The target is ribosomal RNA-processing protein 8 from Amorphochlora amoebiformis, or possibly a single domain of it, and the binder is a nanobody of 114 residues.

Target sequence: MLVIDPFRRSRQHNQAMQKKVESVGGADVVTSMSVLNVLPTDSDCLDHIRVCWKAAKPNGLVFFKVWAGSWPMRGTGQGQIHKSKNIWQNNRWASEFKWMITKVFGKNALIFIENNLNLIVVKKAL

Starting nanobody: QVQLVESGGGLVQAGGSLRLSCAASGSISNVKARGWYRQAPGKQRELVAAIIPSGNIIYADSVKGRFTLSRDNAKNTVYLQMNSLKPEDTAVYYCNVTGEDSYWGQGTQVTVSS

This is the structural model for those sequences.
Amino acid sequence: MLVIDPFRRSRQHNQAMQKKVESVGGADVVTSMSVLNVLPTDSDCLDHIRVCWKAAKPNGLVFFKVWAGSWPMRGTGQGQIHKSKNIWQNNRWASEFKWMITKVFGKNALIFIENNLNLIVVKKAL
Amino acid sequence: QVQLVESGGGLVQAGGSLRLSCAASGSISNVKARGWYRQAPGKQRELVAAIIPSGNIIYADSVKGRFTLSRDNAKNTVYLQMNSLKPEDTAVYYCNVTGEDSYWGQGTQVTVSS
């Protein structure tokens, strides 16, 4: 399993894990937990999704956990800096990332979106 | 620590059936998927089937319609019912739990003879 978390892992750790994954042809499982929801632009989100796509084997599973905010901001898509963590939150449902995931993973990937679970599961095509 | 206990592997003739079981011991936070992978000699390990928290099941195309993944949450166990087995299904089958970390069983051999 490869965890991709640019906020909670060092650059050296992320680079070492990326090299390890490349040497074995990709990971069976890639996880991205609470990353997409804190990226302020769609370009940043796409870049992160591309990193996850590259890390996964063909037929590998990629998991995105995406917190959609709390009431009343939950699912509104109205971004804000969350005062308790001083971190940007875009307050989007997981489903609002589907077009970006489809753009990167392609039309042949299987995408399961569980808004109420804050979860996206992607099976990378061959 | 999480331990996965696999059972049900063996030798079976083509067209036959086997049922694999994987019991998890210990506590696993934030389970994202449970299921089975397999590795045939000289090939990369591949997904067979995974169940996600909503109950949706992801199957490899090569097993869809023949294999059924199920779970028993009270026993903390997943099952793989394998029907219409083919020689191509011969592999070591690994139980997997993906949560905050990924946990793997030791593997169980399934051999399908012609």

The site lies mostly on the target's beta strands, where hydrophobic L61, F63, F112, L119 and V121 mix with charged K65, E114 and K123. The target also offers L117 from a helix, and D28 and K57 from loops. The nanobody's CDR loops meet the strands, while its framework R45 forms a salt bridge with target D28 and a backbone hydrogen bond to target K57.

Numbering runs sequentially along each chain, without an antibody scheme. All structures and outcomes here come from structure prediction and its assessment of the interface, not from experiment. Each trial is compared with the parent sequence, the best design up to that point.

Q: What happens with K to Q at position 32 and I to L at position 52? In CDR1, K32 lies against target F63 and L119, near the like charge of K65. In CDR2, I52 rests on target F112, E114 and V121.

A: The pair is favored by the calculation and becomes the parent sequence. Both new residues keep those packing partners, but Q32 removes the meeting of two positive charges. That relief is a plausible cause, though neither swap is tested alone.

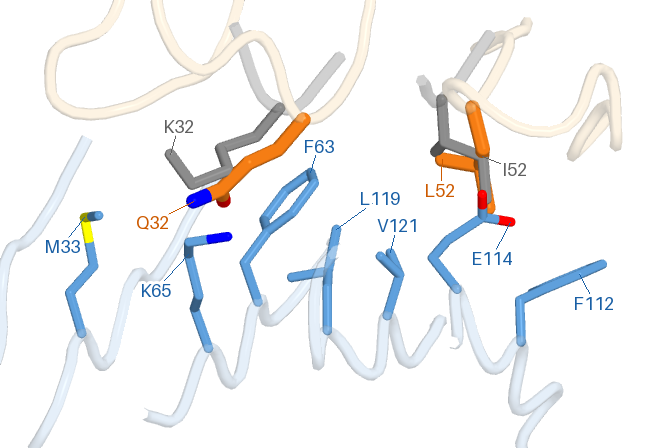
K to Q at position 32 and I to L at position 52 near target F63, K65, F112 and V121, with old side chains gray, new ones orange and target residues blue. In every panel, a dashed line is a polar contact in that particular model; some don't hold up in repeat predictions, and the text doesn't count them.

Q: How about P to K at position 53, N to W at position 56 and S to M at position 102? In CDR2, P53 contacts target E114 and L117, and N56 grazes target F112 and E114. In CDR3, S102 touches target M1.

A: The calculation strongly disfavors this set and cannot place the nanobody with confidence. Two larger side chains may crowd CDR2, but there are no reliable contacts to check.

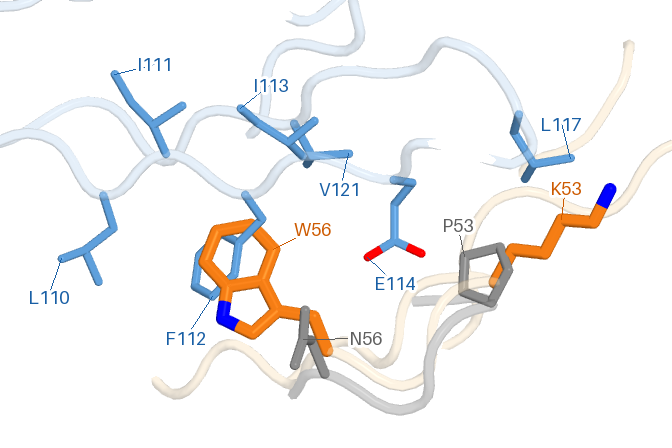
P to K at position 53 and N to W at position 56, overlaid on the parent's pose near target F112, E114 and L117.

Q: What does E to Q at position 100 do? This CDR3 glutamate sits against target M33.

A: The calculation is essentially indifferent, and the parent stays. Q100 only brushes M33, so neither the negative charge nor the closer contact seems important.

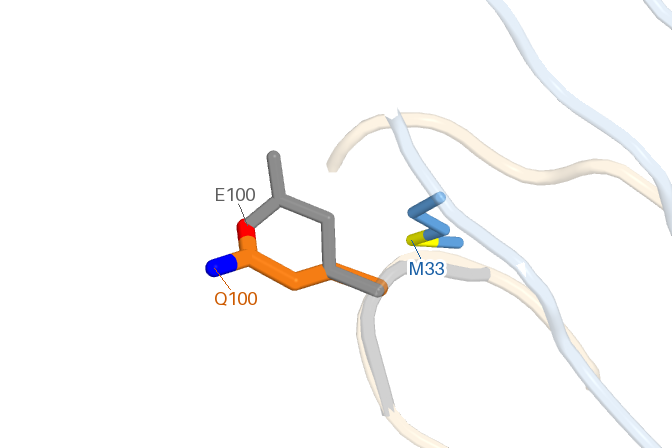
E to Q at position 100, beside target M33.

Q: And D to T at position 101, where the CDR3 aspartate just reaches target M1?

A: The result is about level with the parent, which is kept. T101 makes the same faint contact, suggesting a position at the fringe of the interface.

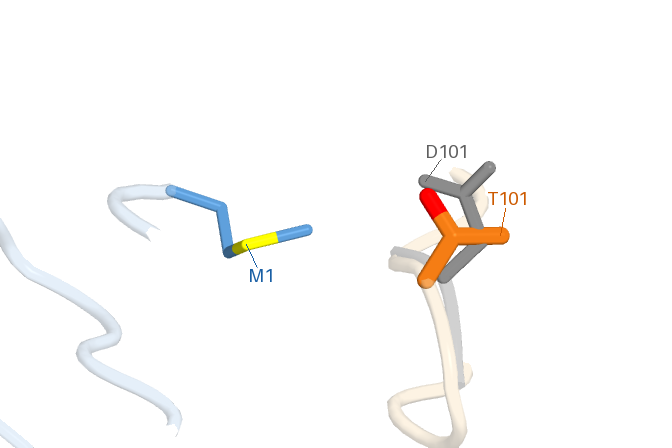
D to T at position 101, beside target M1.

Q: What comes of P to L at position 53 with N to G at position 56? The proline meets target E114 and L117, and the asparagine skims target F112 and E114.

A: This pair is heavily disfavored. L53 retains only L117, G56 has no stable partner, and the nanobody's S54 loses its backbone hydrogen bond to E114. Replacing a rigid proline and adding a flexible glycine may change the loop's shape, though the blame cannot be divided.

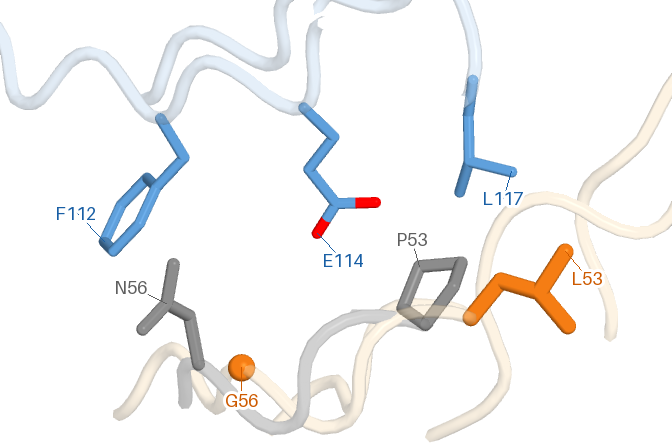
P to L at position 53 and N to G at position 56, with target F112, E114 and L117.

Q: How does I to L at position 58 fare? This CDR2 isoleucine lies against target L61, F112 and K123.

A: It is disfavored by the calculation. L58 keeps F112 and reaches L110, but lets go of L61 and K123. The two side chains are the same size, so isoleucine's branching next to the backbone probably fits this spot better.

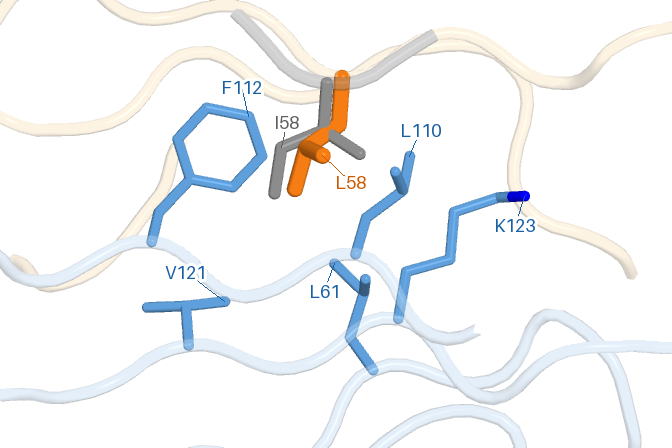
I to L at position 58, among target L61, L110, F112 and K123.

Q: What about S to N at position 54? This CDR2 serine holds target E114 through both backbone and side-chain hydrogen bonding.

A: The calculation disfavors it by a wide margin. N54 still hydrogen bonds to E114, but the backbone bond goes, and the nanobody's L52 and P53 lose touch with E114 too. The longer side chain likely keeps the loop from settling close to the glutamate.

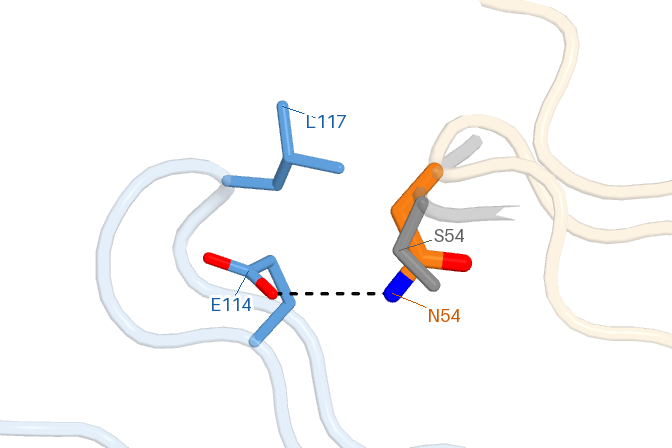
S to N at position 54, near target E114 and L117.

Q: What if S to N at position 54 comes with G to F at position 99? The serine bonds to target E114, while the CDR3 glycine lightly touches target M33.

A: The combination is also strongly disfavored. N54 now makes no hydrogen bond to E114, F99 merely grazes target T31, and the nanobody's Q32 comes away from target F63 and L119. The swap at 54 is costly alone, so the phenylalanine's share is unclear.

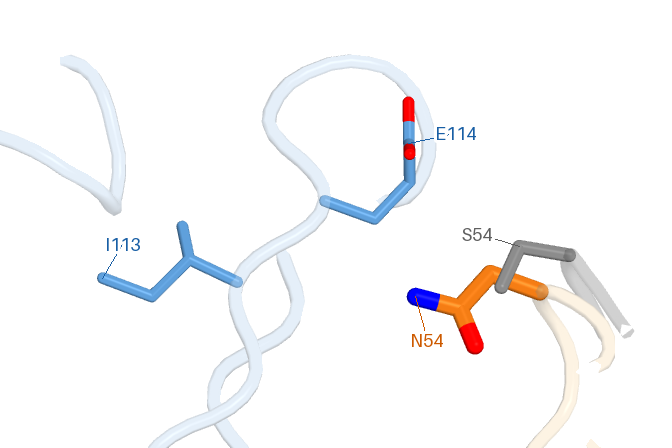
S to N at position 54, near target I113 and E114.

Q: What follows from A to N at position 33, P to L at position 53 and D to V at position 101? In CDR1, A33 sits on target F63. P53 meets target E114 and L117, and D101 brushes target M1.

A: These swaps are sharply disfavored, and no dependable binding arrangement emerges. A polar asparagine may suit F63 poorly, and L53 has appeared in a disfavored variant already, but both explanations are conjecture.

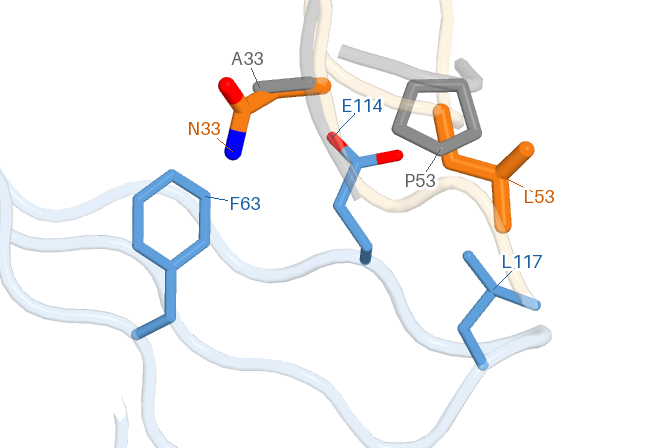
A to N at position 33 and P to L at position 53, overlaid on the parent's pose near target F63, E114 and L117.

Q: What is the effect of Q to F at position 32, where the glutamine contacts target F63 and L119?

A: The calculation favors it, and F32 joins the parent sequence. The ring keeps both partners and adds target M33 and K65. It probably covers this largely hydrophobic patch more fully than glutamine, without bringing back a positive charge.

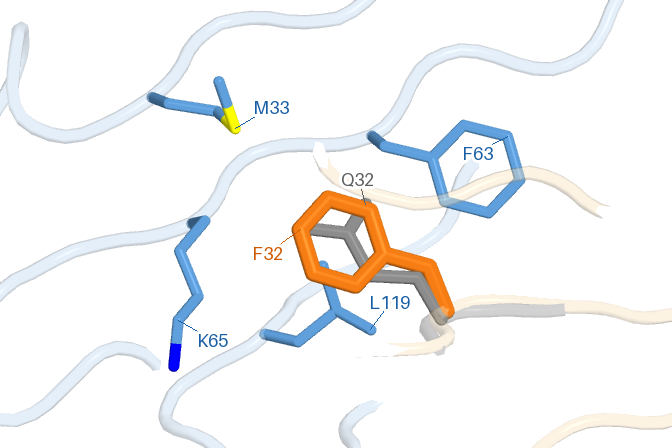
Q to F at position 32, with target M33, F63, K65 and L119.

Q: How is L to R at position 52 received? The leucine nestles against target F112, E114 and V121.

A: It is strongly disfavored, leaving the nanobody's placement uncertain. Although E114 could in principle pair with arginine, burying a charge against F112 and V121 likely costs too much.

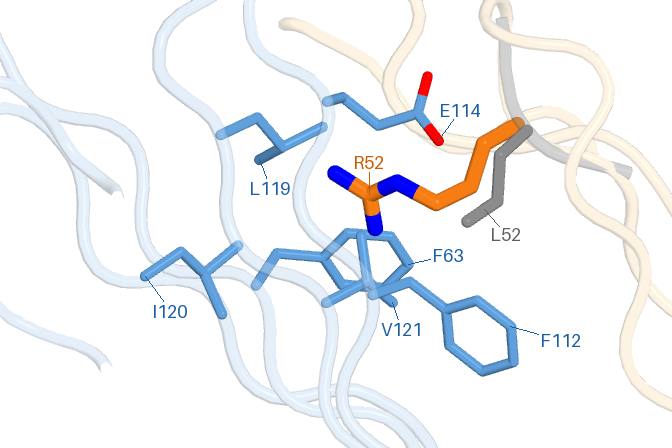
L to R at position 52, overlaid on the parent's pose near target F112, E114 and V121.

Q: What about F to Y at position 32 with E to S at position 100? F32 covers target M33, F63, K65 and L119, and E100 touches target M33.

A: The calculation has no real preference, so the parent stands. Y32 keeps the same partners, S100 skims target M1 and M33, and framework Q44 gains contact with target K57. Either aromatic ring appears to serve at 32.

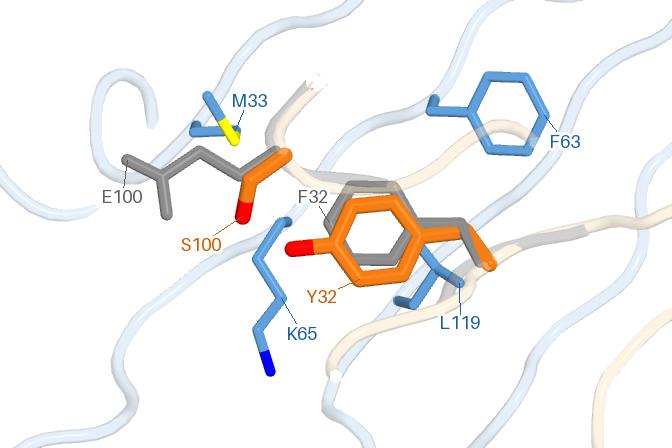
F to Y at position 32 and E to S at position 100, with target M33, F63, K65 and L119.

Q: What happens with N to D at position 30, a CDR1 residue with no lasting target contact?

A: Little changes, and the swap is not kept. D30 has no partner either, which probably explains why its charge goes unnoticed.

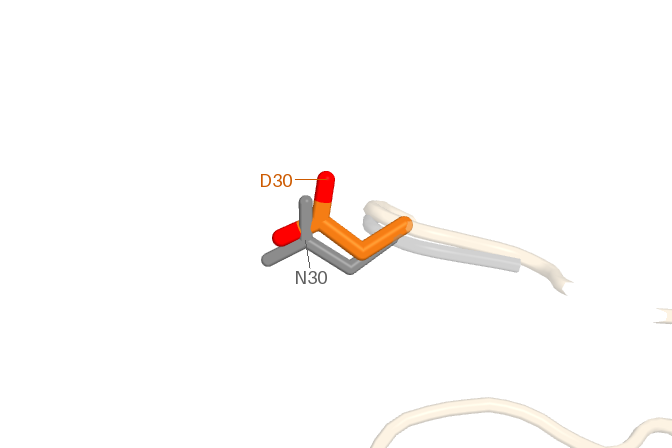
N to D at position 30, with no target residue close enough to draw.

Q: How do F to N at position 32, I to W at position 58 and D to V at position 101 fare together? F32 spans target M33, F63, K65 and L119, I58 meets target L61, F112 and K123, and D101 grazes target M1.

A: The set is disfavored by the calculation. W58 spreads farther, onto target L110, I111, V121 and V122, and V101 settles against M1. However, N32 gives up M33 and K65, and the nanobody's S54 loses its backbone bond to target E114. Those losses may outweigh the tryptophan's broader footprint.

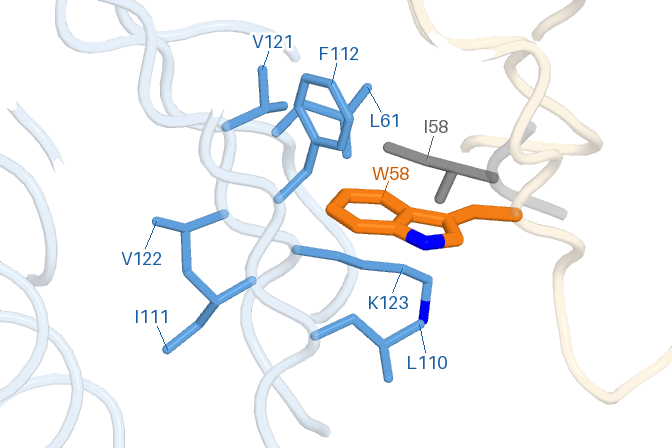
I to W at position 58, among target L61, L110, F112, V121 and K123.

Q: What about L to K at position 52 with D to M at position 101? The leucine lies against target F112, E114 and V121, and the aspartate just reaches target M1.

A: The calculation heavily disfavors the pair. The nanobody docks differently, with K52 against target W71 and the new methionine without a stable contact. Given the arginine result, the charge at 52 is the likelier cause.

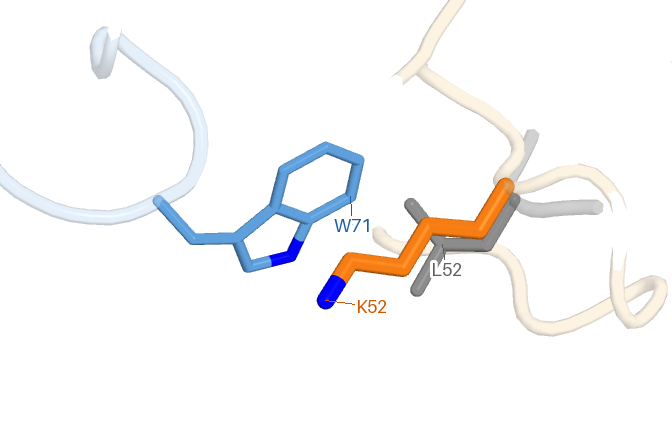
L to K at position 52 near target W71, with the old binder overlaid on the new pose.

Q: What comes of V to I at position 31, L to F at position 52 and S to R at position 102? In CDR1, V31 brushes target L117. L52 meets target F112, E114 and V121, and S102 touches target M1.

A: This is roughly a tie, and the parent remains. I31 still brushes L117, F52 adds target F63, and R102 reaches target V29 and hydrogen bonds to T31 and the backbone of L2. The contacts do not explain the lack of gain, but position 52 seems to tolerate a larger hydrophobic group.

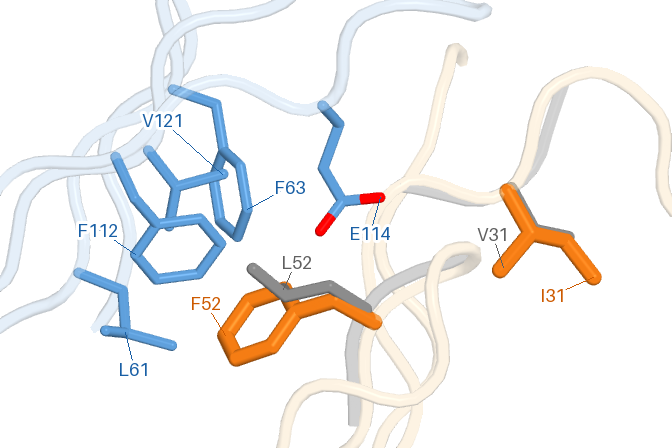
V to I at position 31 and L to F at position 52, with target F63, F112, E114 and V121.

Q: And V to I at position 31 alone, given the valine's light touch on target L117?

A: It is neither favored nor disfavored, and is not carried forward. The contact stays marginal, so the extra carbon apparently has little to press against.

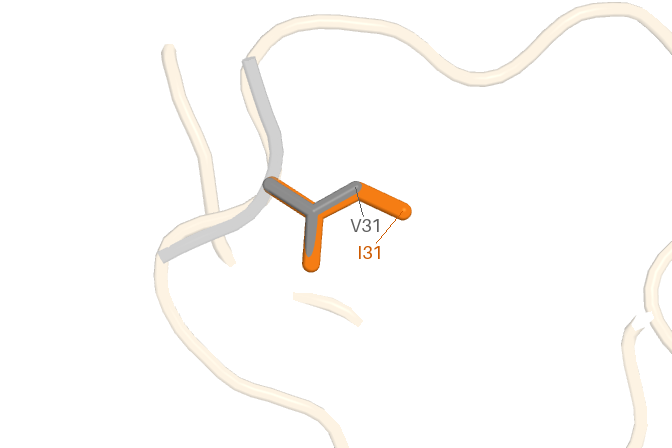
V to I at position 31, with no target residue close enough to draw.

Q: What results from P to A at position 53, N to K at position 56 and E to R at position 100? P53 contacts target E114 and L117, N56 rests on target F112, and E100 on target M33.

A: The calculation favors the set, and all three swaps are kept. A53 retains L117 and makes a backbone hydrogen bond to E114, plausibly using the NH that proline lacks. K56 stays on F112, forms a salt bridge with E114 and hydrogen bonds to the backbone of target I113. R100 only skims M33, so the CDR2 swaps are the likelier source of the gain, though none is isolated.

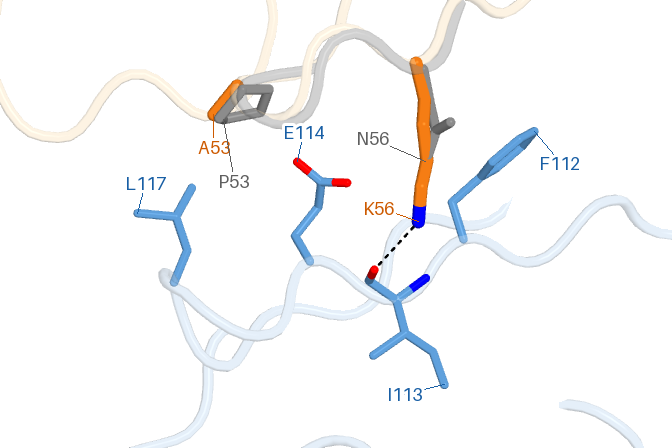
P to A at position 53 and N to K at position 56, with target F112, I113, E114 and L117.

That variant is the best overall. It differs from the start by F32, L52, A53, K56 and R100, is strongly favored over it, and has a confidently predicted interface.

Final nanobody: QVQLVESGGGLVQAGGSLRLSCAASGSISNVFARGWYRQAPGKQRELVAAILASGKIIYADSVKGRFTLSRDNAKNTVYLQMNSLKPEDTAVYYCNVTGRDSYWGQGTQVTVSS

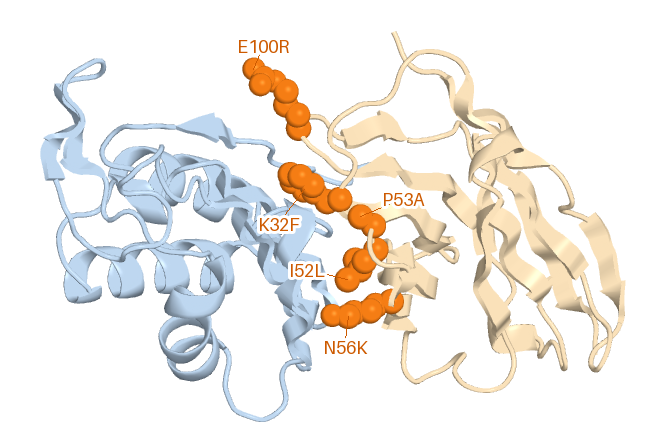
The final complex, with the target pale blue, the binder pale orange and side chains that differ from the start as orange spheres.

For this target, the predictions favor hydrophobic cover for the strands and close polar contacts around E114. Nanobody position 32 does best with an aromatic ring over target M33, F63, K65 and L119. Position 52 suits a hydrophobic side chain against target F112 and V121, and position 58 prefers isoleucine to leucine. Around target E114, the favored arrangement is a small alanine at 53, serine at 54 and lysine at 56. The nanobody's A33 and T98 against target F63, and its R45 salt bridge to target D28, persist in the final model, though their contributions are not tested individually.

The predictions argue against a positive charge at 52, asparagine at 54, and combinations that put a long side chain at 53 or break the backbone bond from 54 to target E114. Single swaps at nanobody positions 30, 31, 100 and 101 make little computed difference, and extra contacts alone do not ensure a better predicted interface.